A binder for this site on the siderophore-interacting protein has to cover hydrophobic side chains that lie among charged ones, many of them acidic. The surface joins the target's N-terminal segment to helices and loops much later in the chain, so nonpolar packing and polar pairing must be arranged side by side.

Target sequence: MIDKETLAMDEKTFKKTEGVLYNYKDLEVEIKAVELAIKELEIDYKGGRGIGYEERTGETYRINRPIEDEIIYKEKYIEKLELEIEKKKILKEKIENAIRILDDRESEIIKLRYFIKPKKSWVAIGMEVKMDKDYCSLICKEQIIPKLANILWNY

Starting design, a 66-residue minibinder that meets the target with two helices: SNGISDEEFEAFQARYVAENAILFALSDQAYETDDPEERARLHREINRRSKALFKDVRRVRKALLQ

Here is the predicted structure of the unmutated complex.
């Protein structure tokens, strides 16, 4: 049974859904990479990079705004990176939750097409899940992806 | 939503469910048979039926998006 909302998926939503599925395998690595970038920024602050600017001679530090502006900028940038991590974590959980609506064969199709790099051809997928390759491709495009998109984007 | 009546959509739903059941059964038969000529026949039948079904799905989708 397929409802009107799932059937009415447009091409933009289809491509968006494929994109997040293709990127799913990389999310944990990307989250870690951003976490490490924050750690590097925090080490730079402890290393006195802002203080080093204050310790330089010349016009003296009677104008505190450049150091305050640098600290505010860095804190704001770290907050942006933390938000990026949270968004990626939420997206990862949404994908994992949406996949729970799939049966074993449907789940294997998604794994083989989107979670493995390089992605398997429809011939190879059909052989592994014991399904006609053309029907397998059409089920993925017209049933599996729309069901996932509905869970991902309409809740 | 206004491109297809509720009655027309319900008829499509019934056909969609019935045709997918047939296609799953044909697909299972194709992988259970030992006869390569029967397997080839089943895959051709699956291809024909699935293309017709999903052409109809795309027609209904277009009506829903109007």
């Amino acid at each position: 049974m397929i409802d009107k909302e799932t059937l009415a998926m447009d091409e933009k939503t289809f491509k968006k859904t494929e994109g997040v599925l293709y990127n799913y395998k990389d999310l944990e690595v990307e989250i870690k990479a951003v976490e490490l970038a924050i750690k590097e920024l925090e080490i730079d602050y402890k290393g006195g990079r802002g203080i080093g600017y204050e310790e330089r001679t010349g016009e003296t530090y009677r104008i505190n705004r450049p150091i305050e502006d640098e600290i505010i900028y860095k804190e704001k940038y770290i907050e942006k990176l933390e938000l990026e991590i949270e968004k990626k974590k939420i997206l990862k959980e949404k994908i994992e939750n949406a996949i729970r609506i799939l049966d074993d064969r449907e789940s294997e199709i998604i794994k083989l097409r989107y979670f493995i790099k390089p992605k398997k051809s429809w011939v190879a997928i059909g052989m592994e899940v014991k399904m006609d390759k053309d029907y397998c491709s059409l089920i993925c495009k017209e049933q599996i992806i729309p069901k996932l998109a509905n869970i991902l984007w309409n809740y | 939503s206004n491109g297809i009546s509720d009655e027309e959509f319900e008829a499509f739903q019934a056909r969609y469910v019935a045709e997918n059941a047939i296609l799953f059964a044909l697909s299972d038969q194709a992988y259970e048979t030992d006869d390569p000529e029967e397997r080839a026949r089943l895959h051709r039948e699956i291809n024909r039926r699935s293309k017709a079904l999903f052409k109809d799905v795309r027609r209904v989708r277009k009506a829903l998006l109007q």

All structures and binding outcomes here are computed, and none has been checked by experiment. Each mutant is made from, and compared with, the baseline, meaning the best design up to that point.

Modelling places Phe24Tyr above the starting baseline. On binder helix 1, phenylalanine lies against target Met131 and Tyr135. Tyrosine keeps the Tyr135 contact and trades Met131 for target Arg105 and Ile139. Its hydroxyl plausibly makes the ring a better match for this partly polar surface. The change is carried forward.

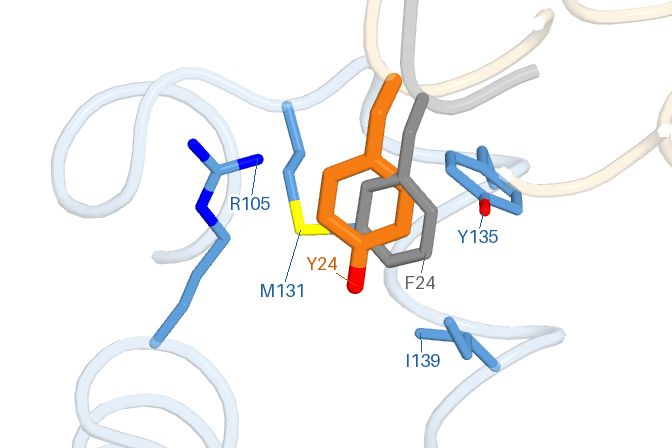
Phe24Tyr with target Arg105, Met131, Tyr135 and Ile139, showing the old side chain in gray, the new one in orange and target residues in blue. The close-ups each come from a single predicted structure, whose polar contacts are dashed; the discussion ignores those that don't recur across predictions.

My read on Leu23Val is a large loss in predicted affinity. Both side chains reach target Tyr135 from helix 1, and binder Asn20 even gains a hydrogen bond to target Gln143, so the contacts do not explain the drop. Shorter, beta-branched valine may cover the ring less well or weaken the helix. Leucine stays.

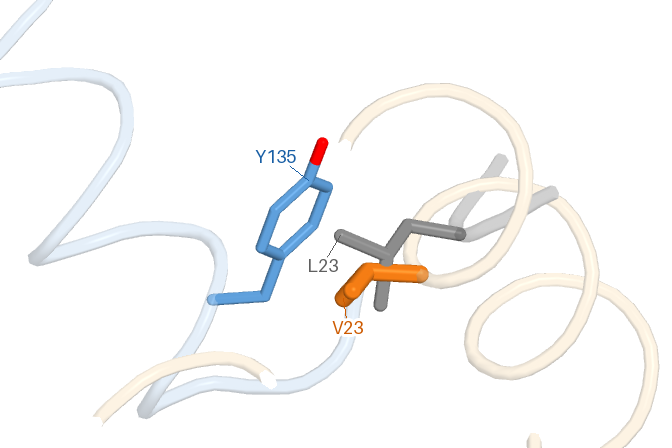
Leu23Val beside target Tyr135.

The Leu64Phe mutant is expected to bind worse than the baseline. Near the end of helix 2, the ring meets target Lys4 and Leu7 just as leucine does. However, helix 1 gains contacts with target Met1 and Ile2 while losing some with Asp3 and Leu7, suggesting that the extra bulk disturbs the shared packing. The change is dropped.

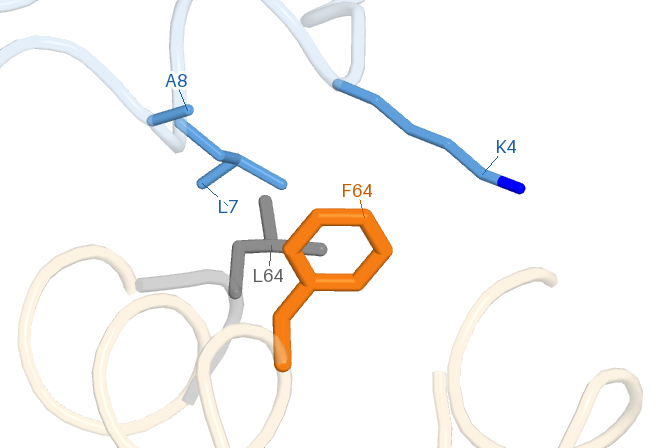
Leu64Phe with target Lys4, Leu7 and Ala8.

According to the prediction, Phe54Gly + Leu65Ala binds worse than the baseline. On helix 2, Phe54 spans target Tyr135, Leu138, Ile139 and Glu142, whereas glycine only grazes Leu138. Binder Ala65 gives up leucine's contact with target Ala8, and binder Asp28 loses its salt bridge to target Arg105. Lost packing is a likely cause, though neither change can be singled out. Neither is kept.

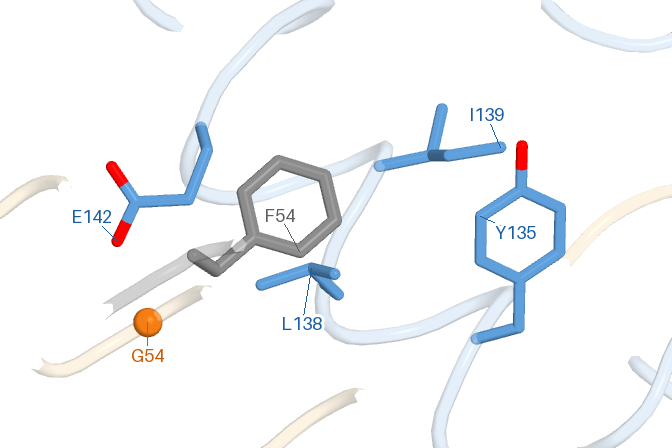
Phe54Gly with target Tyr135, Leu138, Ile139 and Glu142.

For Arg61Lys, the computed effect on binding is unfavorable. Lysine at this helix 2 position still pairs with target Glu142 and touches target Leu7, but lacks arginine's hydrogen bond to the Leu7 backbone. Charge alone seems insufficient, perhaps because the broad guanidinium group can bond to both parts of the target at once. Arginine remains.

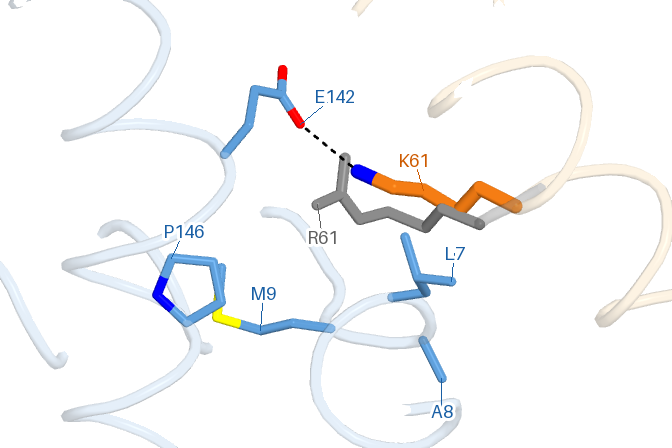
Arg61Lys with target Leu7, Ala8, Met9, Glu142 and Pro146.

Asn47Ser is predicted to make the binder better at holding the target. Serine preserves the hydrogen bond from helix 2 to target Asp134 and also nestles against that residue, while binder Lys51 gains a salt bridge to it. The shorter side chain may leave room for the lysine to approach. Ser47 joins Tyr24 in the baseline.

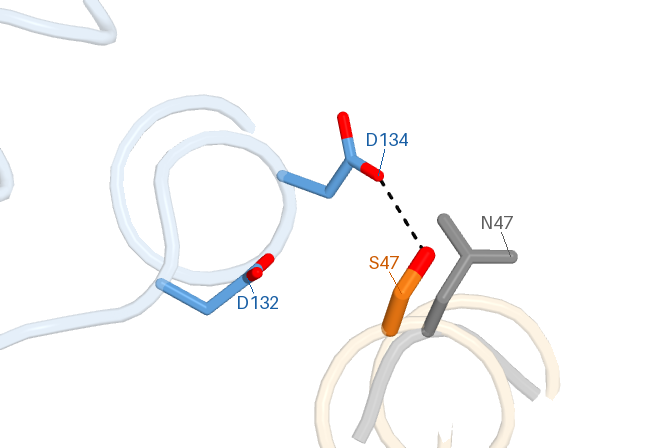
Asn47Ser with target Asp132 and Asp134.

Modelling puts Arg61Gln + Leu64Gln far below the baseline. Binder Gln61 still bonds to the backbone of target Leu7 but has no charge to pair with target Glu142. Binder Gln64 touches target Lys4 while losing Leu7, which also parts from binder Phe12. Either the missing salt bridge or the thinner hydrophobic cover could be responsible, and both changes are discarded.

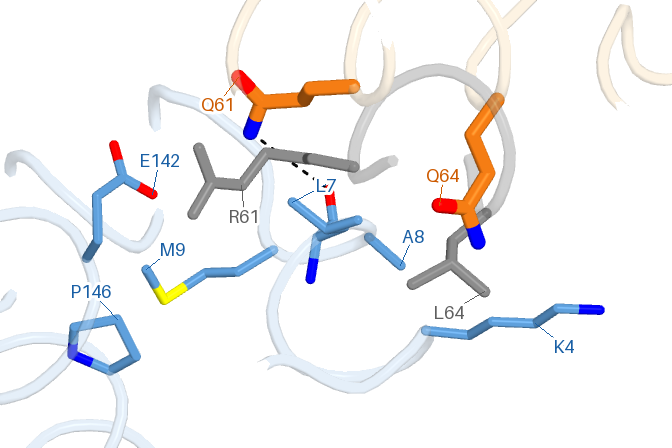
Arg61Gln + Leu64Gln with target Lys4, Leu7, Ala8, Met9, Glu142 and Pro146.

I read Asn20Ser as a loss in predicted affinity. Asparagine on helix 1 hydrogen-bonds to target Tyr135, which serine only brushes, and binder Tyr16 also loses contact with target Ile2. The same shortening that helps at binder position 47 apparently leaves this polar group out of reach. Asparagine is retained.

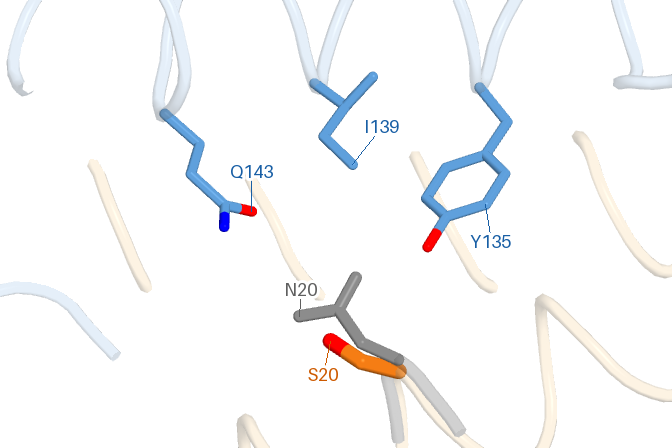
Asn20Ser with target Tyr135, Ile139 and Gln143.

The Ser50Ala + Leu53Phe mutant is expected to bind better than the baseline. On helix 2, alanine rests against target Tyr135 as serine does, and neither residue at position 53 has a lasting target contact. The new contacts arise on helix 1, where Asn20 bonds to target Gln143 and Tyr24 touches and bonds to target Asp103. Alanine may stabilize the helix and suit the aromatic neighbor, or phenylalanine may adjust the binder's own packing. Their effects cannot be separated, and both enter the baseline.

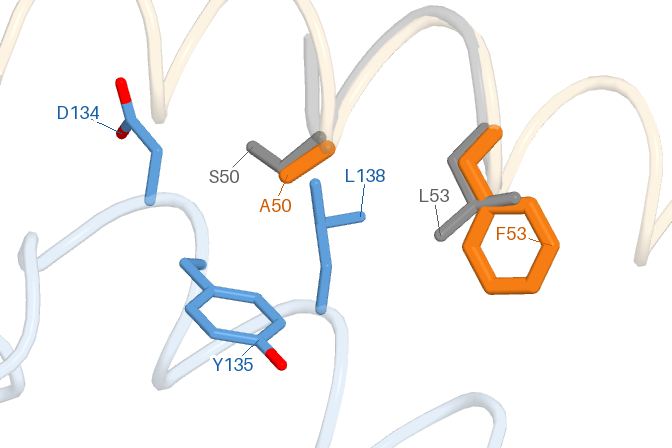
Ser50Ala + Leu53Phe with target Asp134, Tyr135 and Leu138.

According to the prediction, Phe9Lys + Tyr16Met binds less well than the baseline. On helix 1, Phe9 covers target Asp3, Lys4 and Leu7, while lysine finds no stable partner. Binder Met16 still touches target Gln143 but loses tyrosine's hydrogen bond to it and its contact with target Ile2. Together the changes seem to loosen the hold on the target's N-terminus, and neither is adopted.

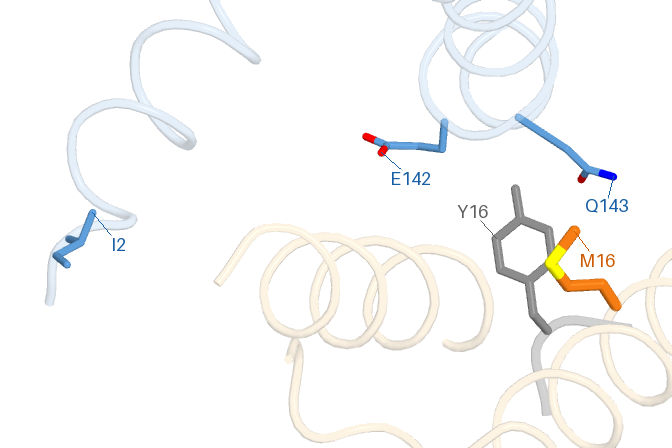
Tyr16Met with target Ile2, Glu142 and Gln143.

For Leu64Ile, the computed effect on binding is about neutral. Isoleucine maintains the contacts with target Lys4 and Leu7, although binder Leu65 slips from target Met9 and Asp10. An aliphatic side chain of the same size appears adequate here. The baseline keeps leucine.

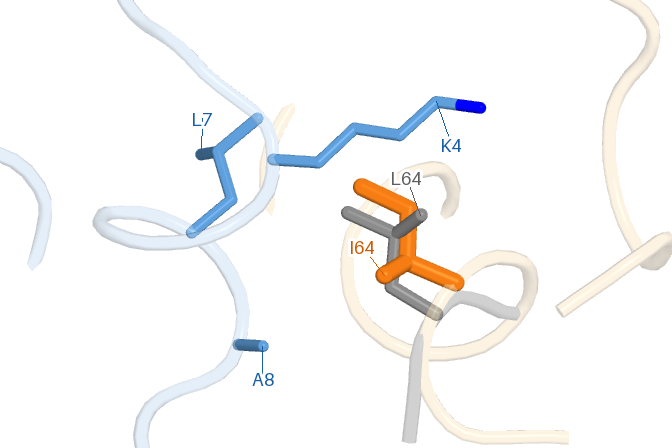
Leu64Ile with target Lys4, Leu7 and Ala8.

Arg61Gln alone is predicted to make the binder far worse at holding the target. Glutamine bonds to the backbone of target Leu7 and Met9, but gives up both the salt bridge and the backbone hydrogen bond to target Glu142. Binder Tyr24 also loses target Asp103. This change therefore suffices for a large predicted loss with Leu64 intact. Taken with the lysine mutant, it suggests that the position needs both charge and hydrogen-bonding reach, so arginine stays.

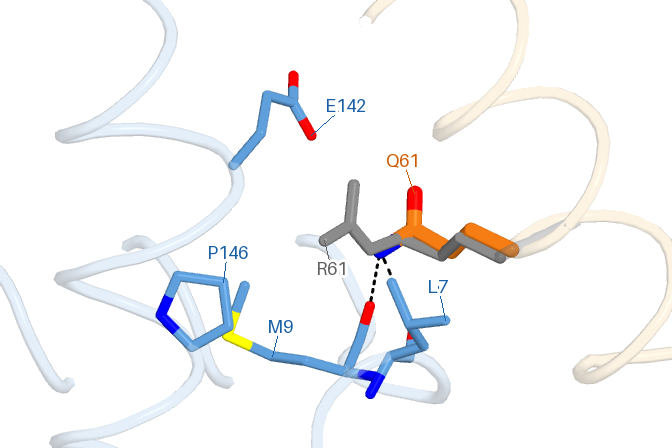
Arg61Gln with target Leu7, Met9, Glu142 and Pro146.

Modelling ranks Phe12Pro below the baseline. The ring's contact with target Leu7 disappears, binder Phe9 loses target Asp3 and Leu7, and binder Asp6 loses its salt bridge to target Lys4. Proline lacks the backbone amide hydrogen that a helix uses, so distortion of helix 1 could explain the spreading damage. The change is rejected.

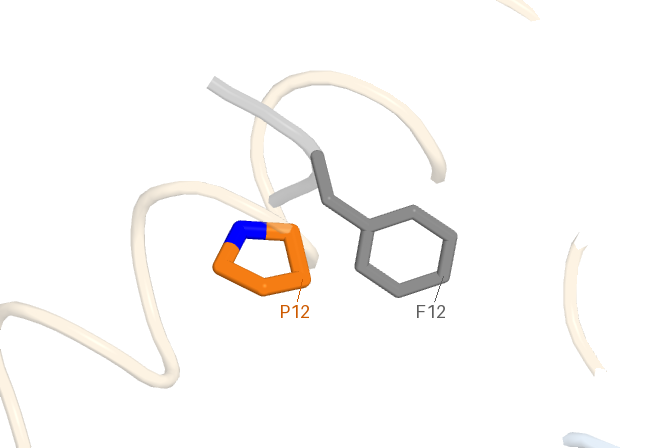
Phe12Pro, with the old binder superimposed on the new pose.

My read on Phe54Ile + Leu64Arg is a steep fall in predicted affinity. Isoleucine retains target Leu138 but lets go of Tyr135, Ile139 and Glu142. Arginine still lies against target Lys4 and Leu7, but brings a positive charge close to that lysine. Reduced packing and repulsion may both contribute, in unknown shares. The baseline is unchanged.

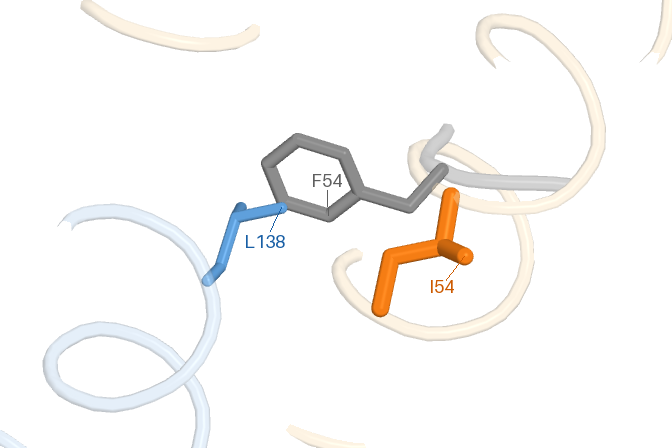
Phe54Ile with target Leu138, the old binder superimposed on the new pose.

The Leu64Trp mutant is expected to bind more weakly than the baseline. Tryptophan adds target Ala8 to the Lys4 and Leu7 contacts, but neighboring binder Leu65 loses target Met9 and Asp10. As with phenylalanine, a large ring here seems to fit only at the expense of other packing. Leucine remains.

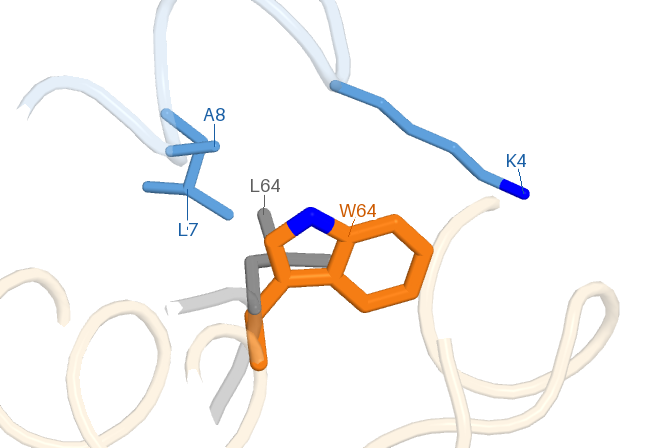
Leu64Trp with target Lys4, Leu7 and Ala8.

According to the prediction, Tyr16Leu binds about as well as the baseline. Leucine keeps the packing against target Ile2 and Gln143 without the hydrogen bond to Gln143, while binder Phe54 picks up target Gln143 and binder Leu64 picks up target Ala8. The hydroxyl looks dispensable when the packing survives. The change is not carried forward.

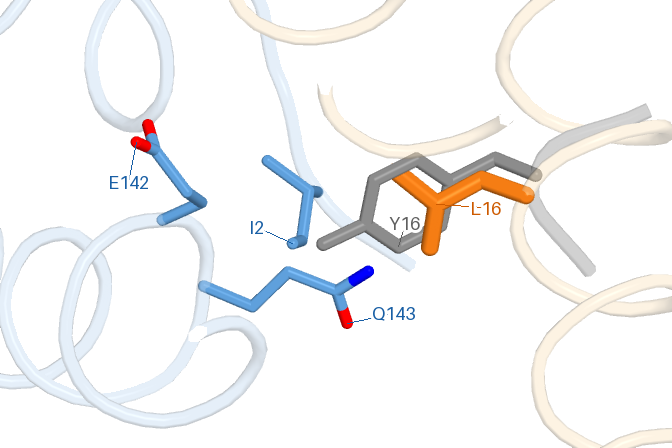
Tyr16Leu with target Ile2, Glu142 and Gln143.

For Phe54Tyr, the computed effect on binding is negligible. The ring still spans target Tyr135, Leu138, Ile139 and Glu142, and tyrosine adds a hydrogen bond to target Gln143. That bond may only repay the cost of taking the hydroxyl out of water. Phenylalanine stays.

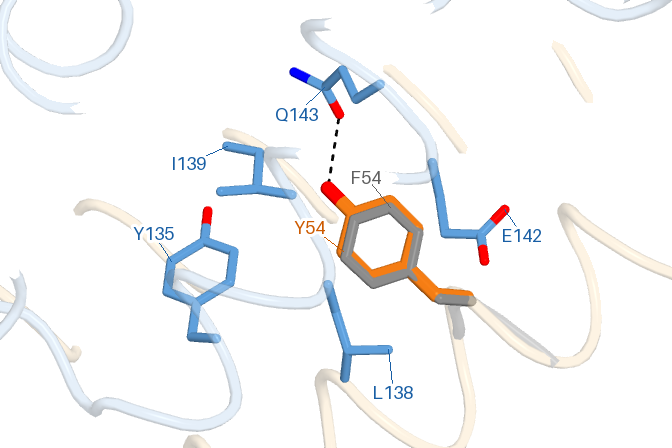
Phe54Tyr with target Tyr135, Leu138, Ile139, Glu142 and Gln143.

Tyr31Asp is predicted to leave the binder no better or worse at holding the target. Both side chains touch target Lys130 from helix 1, and aspartate adds a salt bridge to it, but binder His43 loses its hydrogen bond to target Asp132. The gain and loss may cancel, and tyrosine is kept.

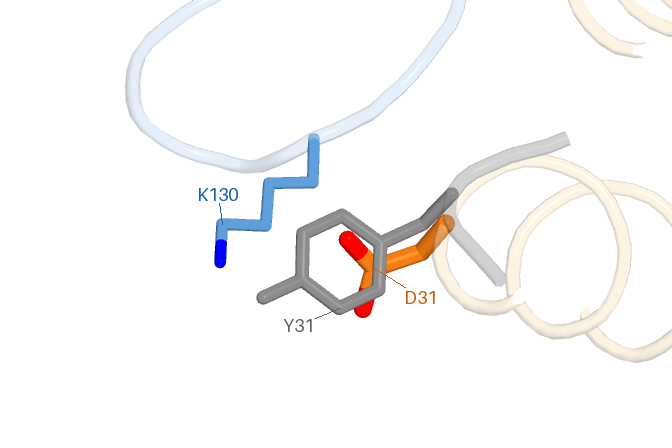
Tyr31Asp beside target Lys130.

The best design overall carries Phe24Tyr + Asn47Ser + Ser50Ala + Leu53Phe. It is predicted to bind far better than the starting design, and its interface is modelled with confidence.

Final sequence: SNGISDEEFEAFQARYVAENAILYALSDQAYETDDPEERARLHREISRRAKAFFKDVRRVRKALLQ

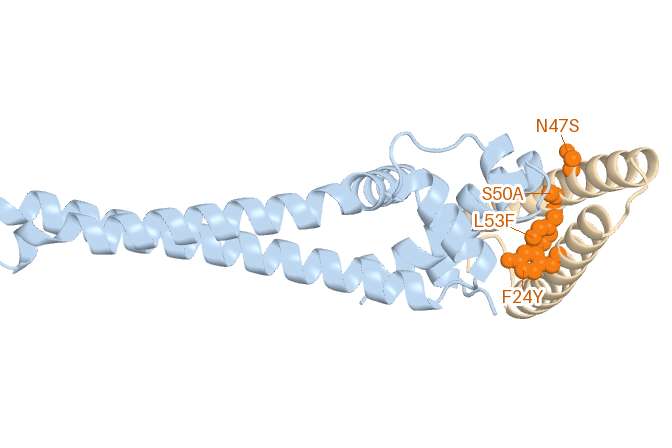
The whole final complex, with the target pale blue, the binder pale orange and side chains that differ from the start as orange spheres.

The predictions favor a binder that surrounds target Tyr135 while holding the target's N-terminal segment. Around Tyr135, that means binder Leu23, Tyr24, the polar reach of Asn20, and phenylalanine or tyrosine at 54, although smaller residues at 54 appear only in double mutants. Binder Ala50 and Phe53 are favored as a pair. Target Asp134 is well served by a small hydrogen-bonding residue, binder Ser47, with Lys51 alongside. Binder Arg61 links the two regions through target Glu142 and the Leu7 backbone, and neither lysine nor glutamine replaces it.

Over target Leu7, the predictions favor hydrophobic cover from binder Phe9, Phe12 and leucine or isoleucine at 64. Binder position 16 accepts tyrosine or leucine and position 31 tyrosine or aspartate, and an added polar contact does not by itself assure a predicted gain. The binder should avoid aromatic bulk at 64, valine at 23, serine at 20 and proline at 12. Evidence from double mutants alone also argues against lysine at 9 and polar or positive side chains at 64.